# Antibody variants against Mycoplasma genitalium GroES

The target is the co-chaperonin GroES from Mycoplasma genitalium: MNITPIHDNVLVSLVESNKEEVSKKGIITSLASNDKSDANANKGIVIALGAGPAYGKTEKPKYAFGVGDIIYFKEYSGISFENEGNKYKIIGFEDVLAFEKPESGKQRKR

The starting antibody Fv, numbered sequentially along each chain, is: VH: QVQLVQSGAEVKKPGASVKVSCKAFGYIFKYHLVHWVRQAPGQGLEWVGWILPYDGLTNYAQKFQGRVTMTRDTSISTAYMELSRLRSDDTAVYYCARLPGPYSDDDIWGQGTMVTVSS VL: DIQMTQSPSSVSASVGDRVTIACRASESVDSHLNWYQQRPGKAPQLLIYAASNLQSGVPSRFSGSGSGTDFTLTINSLQPEDFATYYCQQNLTAPFTFGGGTKLEIK

The two are predicted to dock like this:
């Protein structure tokens, strides 16, 4: 895939954000619907950052996150699409709500 | 502890291919880019590309496009870099790494894999 | 692609000296710039990320400054362990290019 976001848009690879409950037998008991829409996805891994600025602005965004970070963003923002079976979004910088450092289970300080 | 452990040194002839492995420990492998960086003897660092283990998406430096293939196996937390049609100027140490973001201090490097290409 | 140019390519200095290393990007990278130290036979180690933030465990004699296209790494009061090669890297957009390196040698 060769897509470059413009302005302050962010290209993300979508990650499942629904919580799944697993029964005591290992059977999933909460249903992620087959028609779960890419439009309502709100979590992804940053693939590319627009070199900015936003349309009509002169200052580039100061991204608190970068390529490889997990971000949380507003539902139904931007556009969704698929490429080779994988799901993506292009969203505006203003729609990003939080980022997550990738250190589950270890100390990151050196 | 977080670490990246690479496969051993390789000696190849021109025209061959090499596949270097990078096994991750101590973190959730699928969520973090694995970068590949090489360094020819006595030379500087050269970024080769990255792979996102979550979905296998890759990004390669233009210089390597068409010769490099990065893959992963998430079941064993291992990333791979394959370089084909080797030539003598591909002789280098190849590193896998987790690199920092704009406000992230990520800094985890494999020990490096020496690949020597000679006739 | 964003080209990263380091200067000087090498510098000789003595323990206690102050050394300044420059890095220039061919187009603005804002503050998306990292500095690494590499000792012979070792993998690189991060010193500074986002142009000016010291990595945990890095001595305060190291500092980074700049934004946009012009960046500086400064080492105050050189110590014997500081004789190594230093690289800048931009991480705004792929390819995440490195500078050519600066070798710091003991005089």
């Amino acid at each position: 895939m060769n897509i470059t976001p413009i302005h302050d848009n962010v290209l993300v690879s979508l990650v499942e954000s629904n919580k799944e409950e697993v029964s005591k037998k290992g059977i999933i008991t909460s249903l992620a619907s087959n028609d779960k829409s890419d439009a309502n996805a709100n979590k992804g891994i940053v693939i590319a950052l627009g070199a900015g600025p936003a349309y009509g602005k002169t200052e580039k965004p100061k991204y608190a996150f970068g390529v490889g970070d997990i971000i949380y963003f507003k539902e139904y923002s931007g556009i969704s699409f698929e490429n080779e079976g994988n799901k993506y979004k292009i969203i505006g910088f203003e729609d990003v709500l939080a980022f997550e450092k990738p250190e589950s289970g270890k100390q990151r300080k050196r | 502890q977080v670490q990246l452990v690479q496969s051993g040194a390789e000696v190849k002839k021109p025209g061959a291919s090499v596949k270097v492995s990078c096994k991750a420990f101590g973190y959730i492998f699928k969520y973090h880019l694995v970068h590949w960086v090489r360094q020819a003897p006595g030379q500087g660092l050269e970024w080769v590309g990255w792979i996102l283990p979550y979905d296998g998406l890759t990004n390669y430096a233009q210089k390597f496009q068409g010769r490099v293939t990065m893959t992963r196996d998430t079941s064993i937390s291992t990333a791979y870099m394959e370089l084909s049609r080797l030539r003598s100027d591909d002789t280098a140490v190849y590193y896998c790494a987790r690199l920092p973001g704009p406000y992230s201090d990520d800094d985890i490097w494999g020990q490096g894999t020496m690949v020597t290409v000679s006739s | 692609d964003i080209q990263m140019t380091q200067s000087p390519s090498s510098v000789s200095a003595s323990v206690g000296d102050r050394v300044t290393i420059a890095c220039r990007a061919s187009e603005s990278v804002d503050s998306h710039l990292n500095w690494y130290q590499q000792r012979p036979g070792k993998a690189p180690q991060l010193l500074i990320y986002a142009a000016s933030n010291l990595q945990s465990g890095v001595p305060s004699r190291f500092s980074g400054s700049g934004s946009g296209t012009d960046f500086t790494l400064t080492i105050n009061s050189l110590q014997p362990e500081d004789f190594a090669t230093y690289y800048c890297q931009q991480n705004l957009t792929a390819p995440f290019t490195f500078g050519g390196g600066t070798k710091l040698e003991i005089k």

All structures and outcomes described here are computed predictions, not laboratory measurements.

## Step 1: Heavy positions 28 and 101

Heavy isoleucine 28 changes to arginine in CDR-H1, and heavy glycine 101 to threonine in CDR-H3. Neither original residue touches the target consistently. The predicted effect is strongly positive, and this variant becomes the reference, the design on which mutations are made and judged.

Heavy Arg28 forms salt bridges with target Glu100 and Glu103. Heavy Thr101 rests against target Gly68 and Asp69, hydrogen-bonding to the latter, while heavy Tyr103 gains contact with target Phe65 and Asp69. A positive charge and a hydroxyl plausibly suit this acidic surface, though the step cannot divide the credit between them.

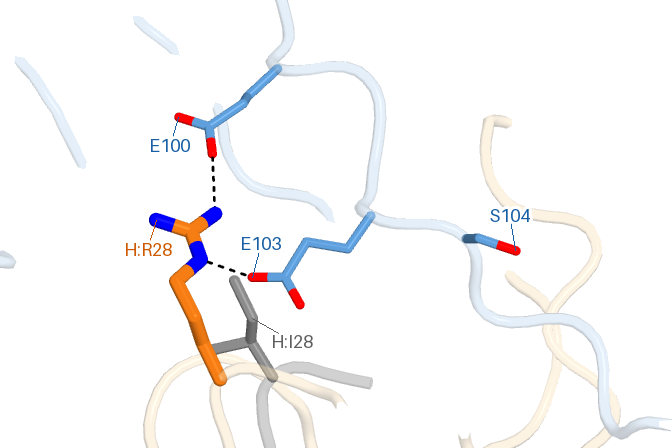
Heavy isoleucine 28 (gray) to arginine (orange), with target Glu100, Glu103 and Ser104 in blue. The close-ups each come from a single predicted structure, whose polar contacts are dashed; the text counts only contacts that most of the models share.

## Step 2: Heavy position 105 and light position 32

Heavy aspartate 105 changes to glutamate in CDR-H3, and light histidine 32 to glutamine in CDR-L1. The aspartate has no stable target partner, while the histidine hydrogen-bonds to the backbone of target Tyr63. The pair comes out behind in the prediction and is dropped.

Heavy Glu105 only grazes target Gly105 and Arg108, and light Gln32 bonds to the backbone of target Phe65 instead. Heavy Tyr103 loses contact with target Ala64 and Phe65. That disturbed packing may explain the setback, but either mutation could be responsible.

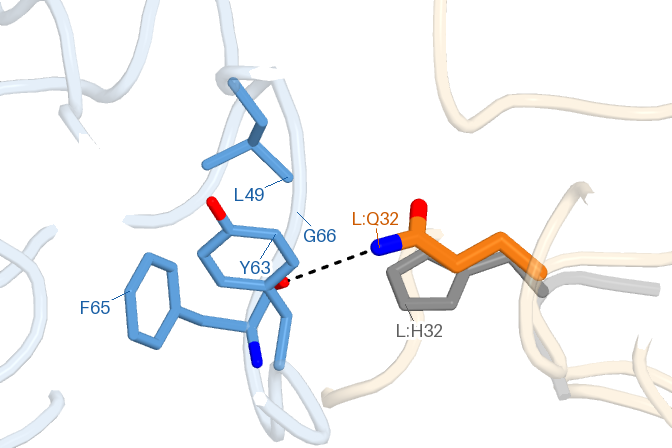
Light histidine 32 to glutamine, with target Leu49, Tyr63, Phe65 and Gly66.

## Step 3: Heavy position 103

The mutation is heavy tyrosine 103 to valine, replacing a CDR-H3 ring that lies against target Ala64, Phe65, Asp69 and Phe99. The variant comes out ahead in the prediction and becomes the reference.

Heavy Val103 keeps the contacts with target Phe65, Asp69 and Phe99, although heavy Arg28 loses its salt bridge to target Glu100. A compact side chain probably fits this largely hydrophobic spot more easily than a bulky ring.

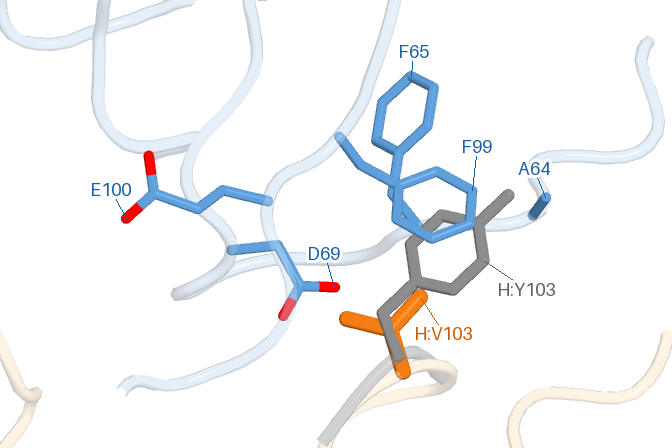
Heavy tyrosine 103 to valine, with target Ala64, Phe65, Asp69 and Phe99.

## Step 4: Heavy positions 26 and 55

Heavy glycine 26 changes to asparagine in CDR-H1, and heavy aspartate 55 to histidine in CDR-H2. The glycine makes no lasting contact, whereas the aspartate hydrogen-bonds to target Ser13 and Asn86. The predicted effect is neutral, so the reference stays.

Heavy Asn26 makes backbone hydrogen bonds with target Gln107. Heavy His55 bonds to target Ser13, Asn86 and the Leu14 backbone. These gains may be offset because heavy Trp50 leaves target Val67 and heavy Arg28 nears the similarly charged target Lys43.

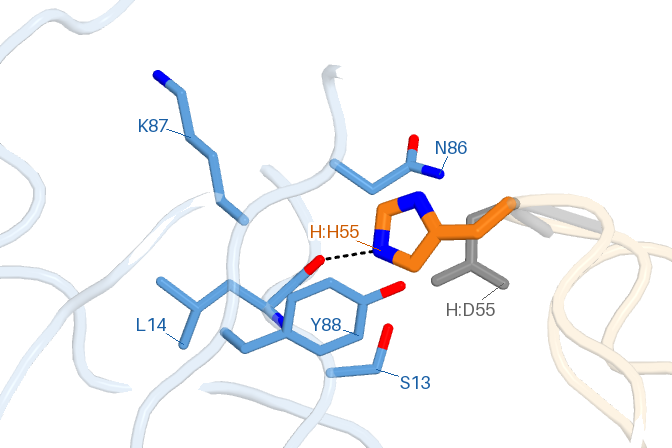
Heavy aspartate 55 to histidine, with target Ser13, Leu14 and Asn86.

## Step 5: Heavy position 28

Changing heavy arginine 28 to asparagine replaces the side chain that forms a salt bridge with target Glu103. The prediction puts the two designs level, and arginine is retained.

Heavy Asn28 has no regular target contact, while heavy Val2 and Gly26 reach target Lys106. The salt bridge seems dispensable here. This hints that heavy Thr101 matters more in step 1, although that mutation is not tested alone.

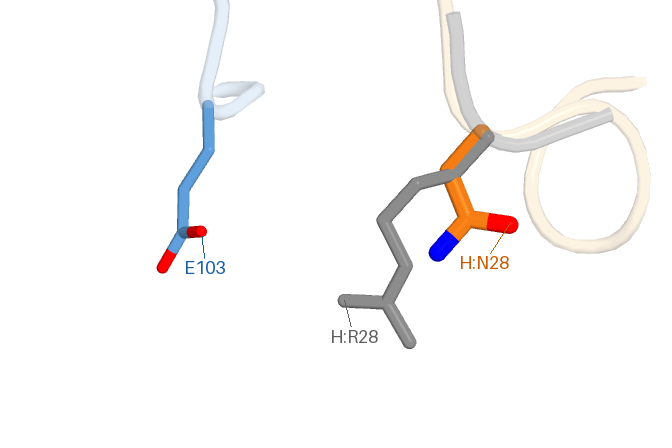
Heavy arginine 28 to asparagine, with target Glu103.

## Step 6: Heavy position 52

In CDR-H2, heavy leucine 52 changes to asparagine. The leucine leans on target Ile45. The variant comes out even in the prediction and is not kept.

Heavy Asn52 hydrogen-bonds to target Ser13, and heavy Arg28 and Tyr31 engage target Glu16. With both nonpolar and polar partners in reach, this position can apparently trade packing for hydrogen bonding.

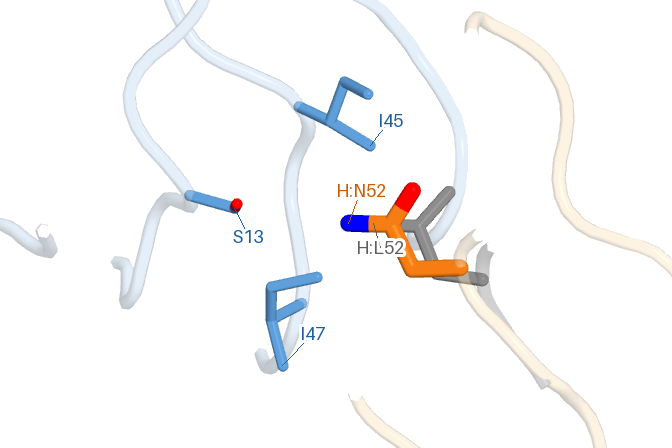
Heavy leucine 52 to asparagine, with target Ser13, Ile45 and Ile47.

## Step 7: Heavy position 102

Heavy proline 102 changes to glutamate in CDR-H3, where the proline sits against target Phe65 and Gly66. The predicted effect is negligible, leaving the reference in place.

Heavy Glu102 contacts target Ala64 and Phe65, probably through its methylene groups, and its charge finds no partner. Light His32 loses its bond to target Tyr63, while heavy Gln1 and Val2 reach the target's tail. The loop does not appear to depend on proline's rigidity.

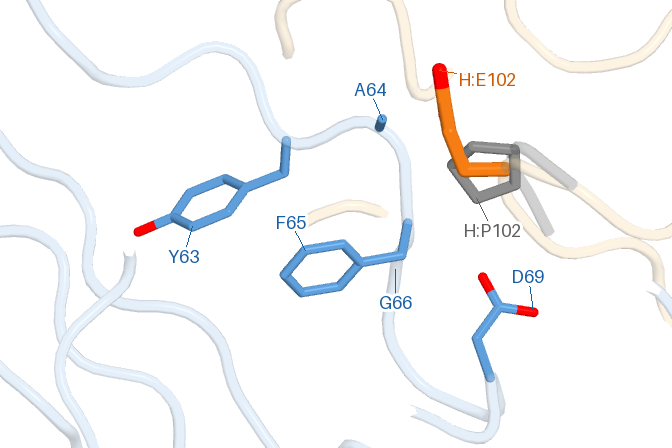
Heavy proline 102 to glutamate, with target Ala64, Phe65 and Gly66.

## Step 8: Light position 32

The mutation is light histidine 32 to tryptophan, enlarging the ring that hydrogen-bonds to the backbone of target Tyr63. It comes out neither ahead nor behind in the prediction, and histidine stays.

Light Trp32 merely brushes target Tyr63, and heavy Arg28 gains a salt bridge with target Glu21. The lost hydrogen bond is probably either minor or compensated elsewhere.

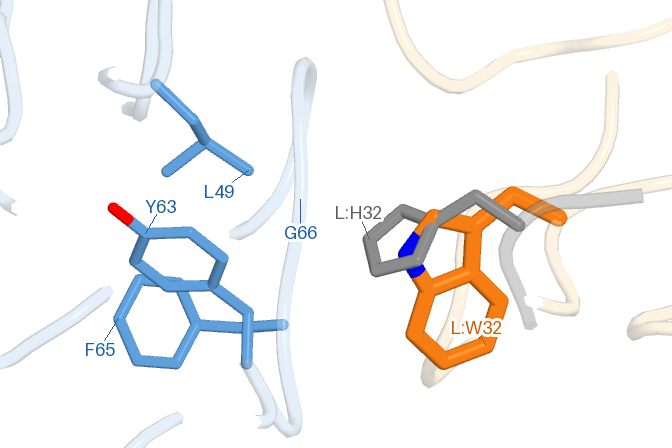
Light histidine 32 to tryptophan, with target Leu49, Tyr63 and Phe65.

## Step 9: Heavy position 104

Heavy serine 104, a CDR-H3 residue touching target Pro102, changes to phenylalanine. The prediction is essentially unchanged, and so the reference stands.

Heavy Phe104 keeps that contact and reaches target Gln107, adding a backbone hydrogen bond, while the antibody shifts on the target. The rearrangement may cancel whatever the larger contact surface offers.

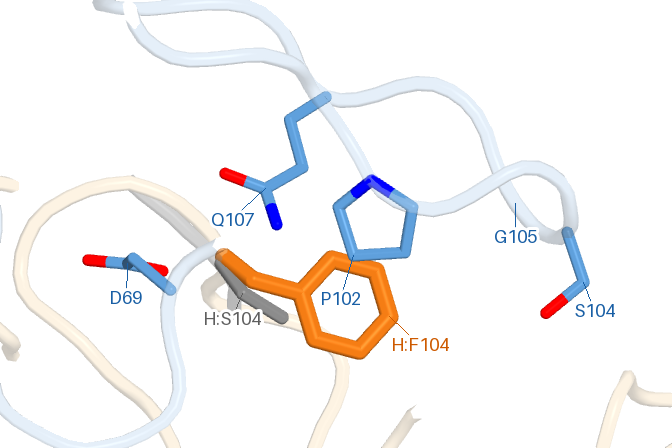
Heavy serine 104 to phenylalanine, with target Pro102 and Gln107.

## Step 10: Light position 96

In CDR-L3, light phenylalanine 96 changes to tyrosine, adding a hydroxyl to a ring that meets target Val67. Here the predicted effect is negative, and phenylalanine is kept.

Light Tyr96 still touches target Val67, so the contacts alone do not explain the result. One possibility is that the hydroxyl gives up water beside this nonpolar residue without gaining a hydrogen bond in return.

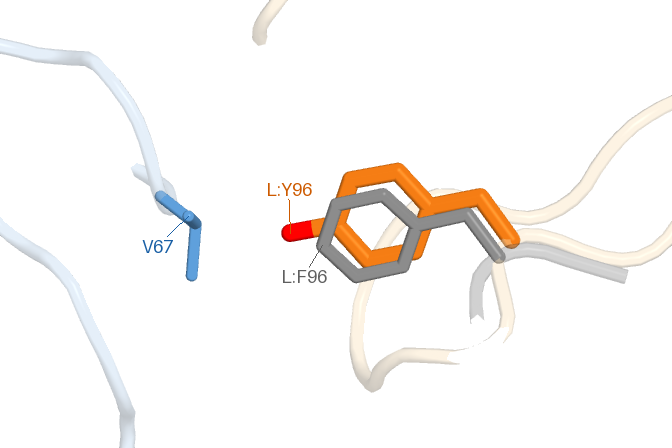
Light phenylalanine 96 to tyrosine, with target Val67.

## Step 11: Heavy position 33

Heavy leucine 33 changes to phenylalanine in CDR-H1, where it covers target Val67 and Gly68. The variant roughly ties with the reference in the prediction and is set aside.

Heavy Phe33 covers the same residues, but heavy Trp50 loses touch with target Val67. The larger ring seems to redistribute the hydrophobic packing without improving it.

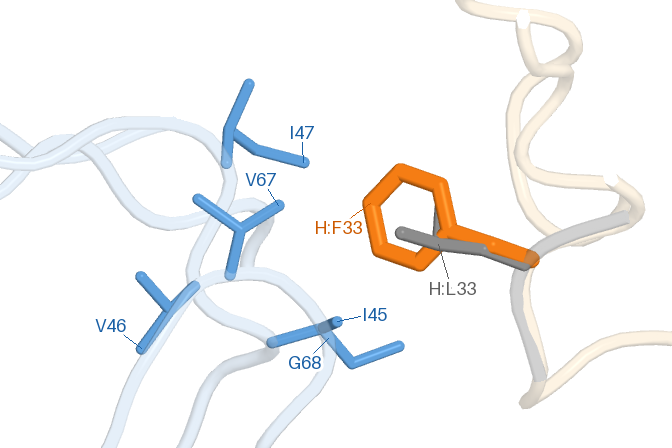
Heavy leucine 33 to phenylalanine, with target Ile47, Val67 and Gly68.

## Step 12: Heavy positions 102 and 103

Heavy proline 102 changes to tyrosine, and heavy valine 103 to glycine. The proline touches target Phe65 and Gly66, and the valine touches target Phe65, Asp69 and Phe99. Together their predicted effect is neutral, and neither is carried forward.

Heavy Tyr102 lies against target Ala64 and Phe65. Heavy Gly103 gives up the valine's packing but hydrogen-bonds through its backbone to target Asp69. The mutations may offset each other, or each may matter little.

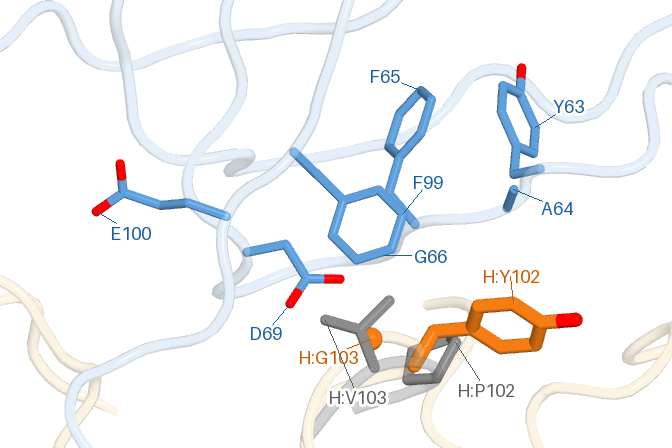
Heavy proline 102 to tyrosine and valine 103 to glycine, with target Ala64, Phe65, Asp69 and Phe99.

## Step 13: Heavy position 102

Heavy proline 102, still against target Phe65 and Gly66, changes to arginine. In the prediction this variant comes out ahead, becoming the reference.

Heavy Arg102 lies along target Ala64 and Phe65, as glutamate and tyrosine do at this position. Heavy Asp55 gains a hydrogen bond to target Tyr88, but that also appears in neutral and losing variants. The contacts therefore leave the gain unexplained. Arginine forms no salt bridge with the target and glutamate carries no penalty, so a simple charge argument is doubtful.

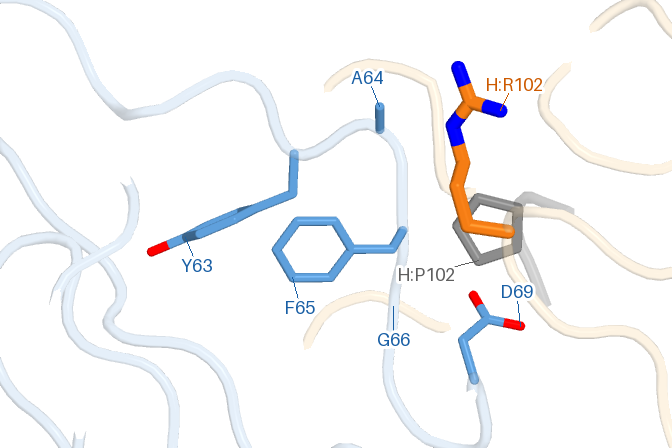
Heavy proline 102 to arginine, with target Ala64, Phe65, Gly66 and Asp69.

## Step 14: Heavy position 103

Changing heavy valine 103 to alanine trims the side chain that meets target Phe65, Asp69 and Phe99. The predicted effect is neutral, and valine remains.

Heavy Ala103 still touches target Phe99, and its backbone bonds to target Asp69. This suggests that step 3 benefits more from removing tyrosine than from valine's particular shape.

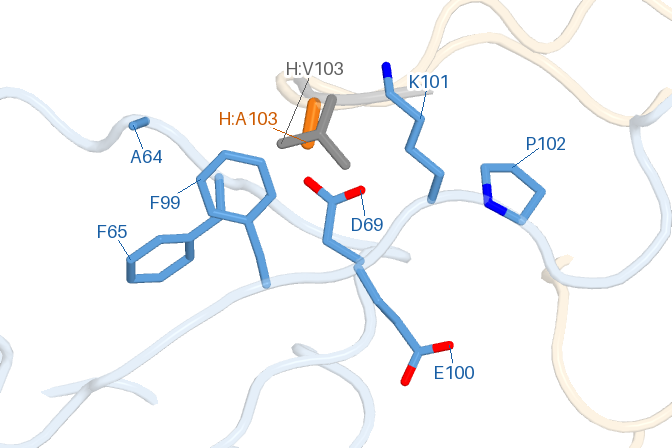
Heavy valine 103 to alanine, with target Phe65, Asp69 and Phe99.

## What the predictions favor

The best design is the step 13 variant, which comes out far ahead of the start in the prediction. It carries heavy Arg28, Thr101, Arg102 and Val103: VH: QVQLVQSGAEVKKPGASVKVSCKAFGYRFKYHLVHWVRQAPGQGLEWVGWILPYDGLTNYAQKFQGRVTMTRDTSISTAYMELSRLRSDDTAVYYCARLPTRVSDDDIWGQGTMVTVSS VL: DIQMTQSPSSVSASVGDRVTIACRASESVDSHLNWYQQRPGKAPQLLIYAASNLQSGVPSRFSGSGSGTDFTLTINSLQPEDFATYYCQQNLTAPFTFGGGTKLEIK

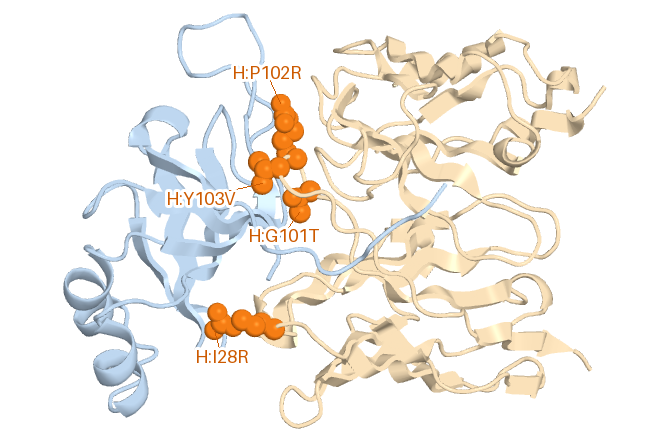
The final complex, with the target pale blue, the antibody pale orange and side chains that differ from the start as orange spheres.

The predictions favor nonpolar cover for target Val67, Ile45 and Ile47, supplied by heavy Leu33, Trp50, Leu52 and Leu57 and light Phe96. Phenylalanine is tolerated at heavy 33 and asparagine at heavy 52. Beside this patch, heavy 55 suits a hydrogen-bonding residue, aspartate or histidine, facing target Ser13 and Asn86. At the edge, light Glu27, Asp30 and His32 meet target Lys60, Lys62 and Tyr63.

In CDR-H3, which faces target Ala64 to Asp69 and Phe99, the predictions favor threonine at heavy 101 bonding to target Asp69, arginine at heavy 102, and a small nonpolar residue at heavy 103. The charge at heavy 28 appears optional.

They disfavor tyrosine at heavy 103 or light 96, and the pairing of heavy Glu105 with light Gln32. Larger rings at heavy 33, heavy 104 or light 32 bring no predicted gain, nor do extra contacts with the target's tail around Lys106 and Gln107.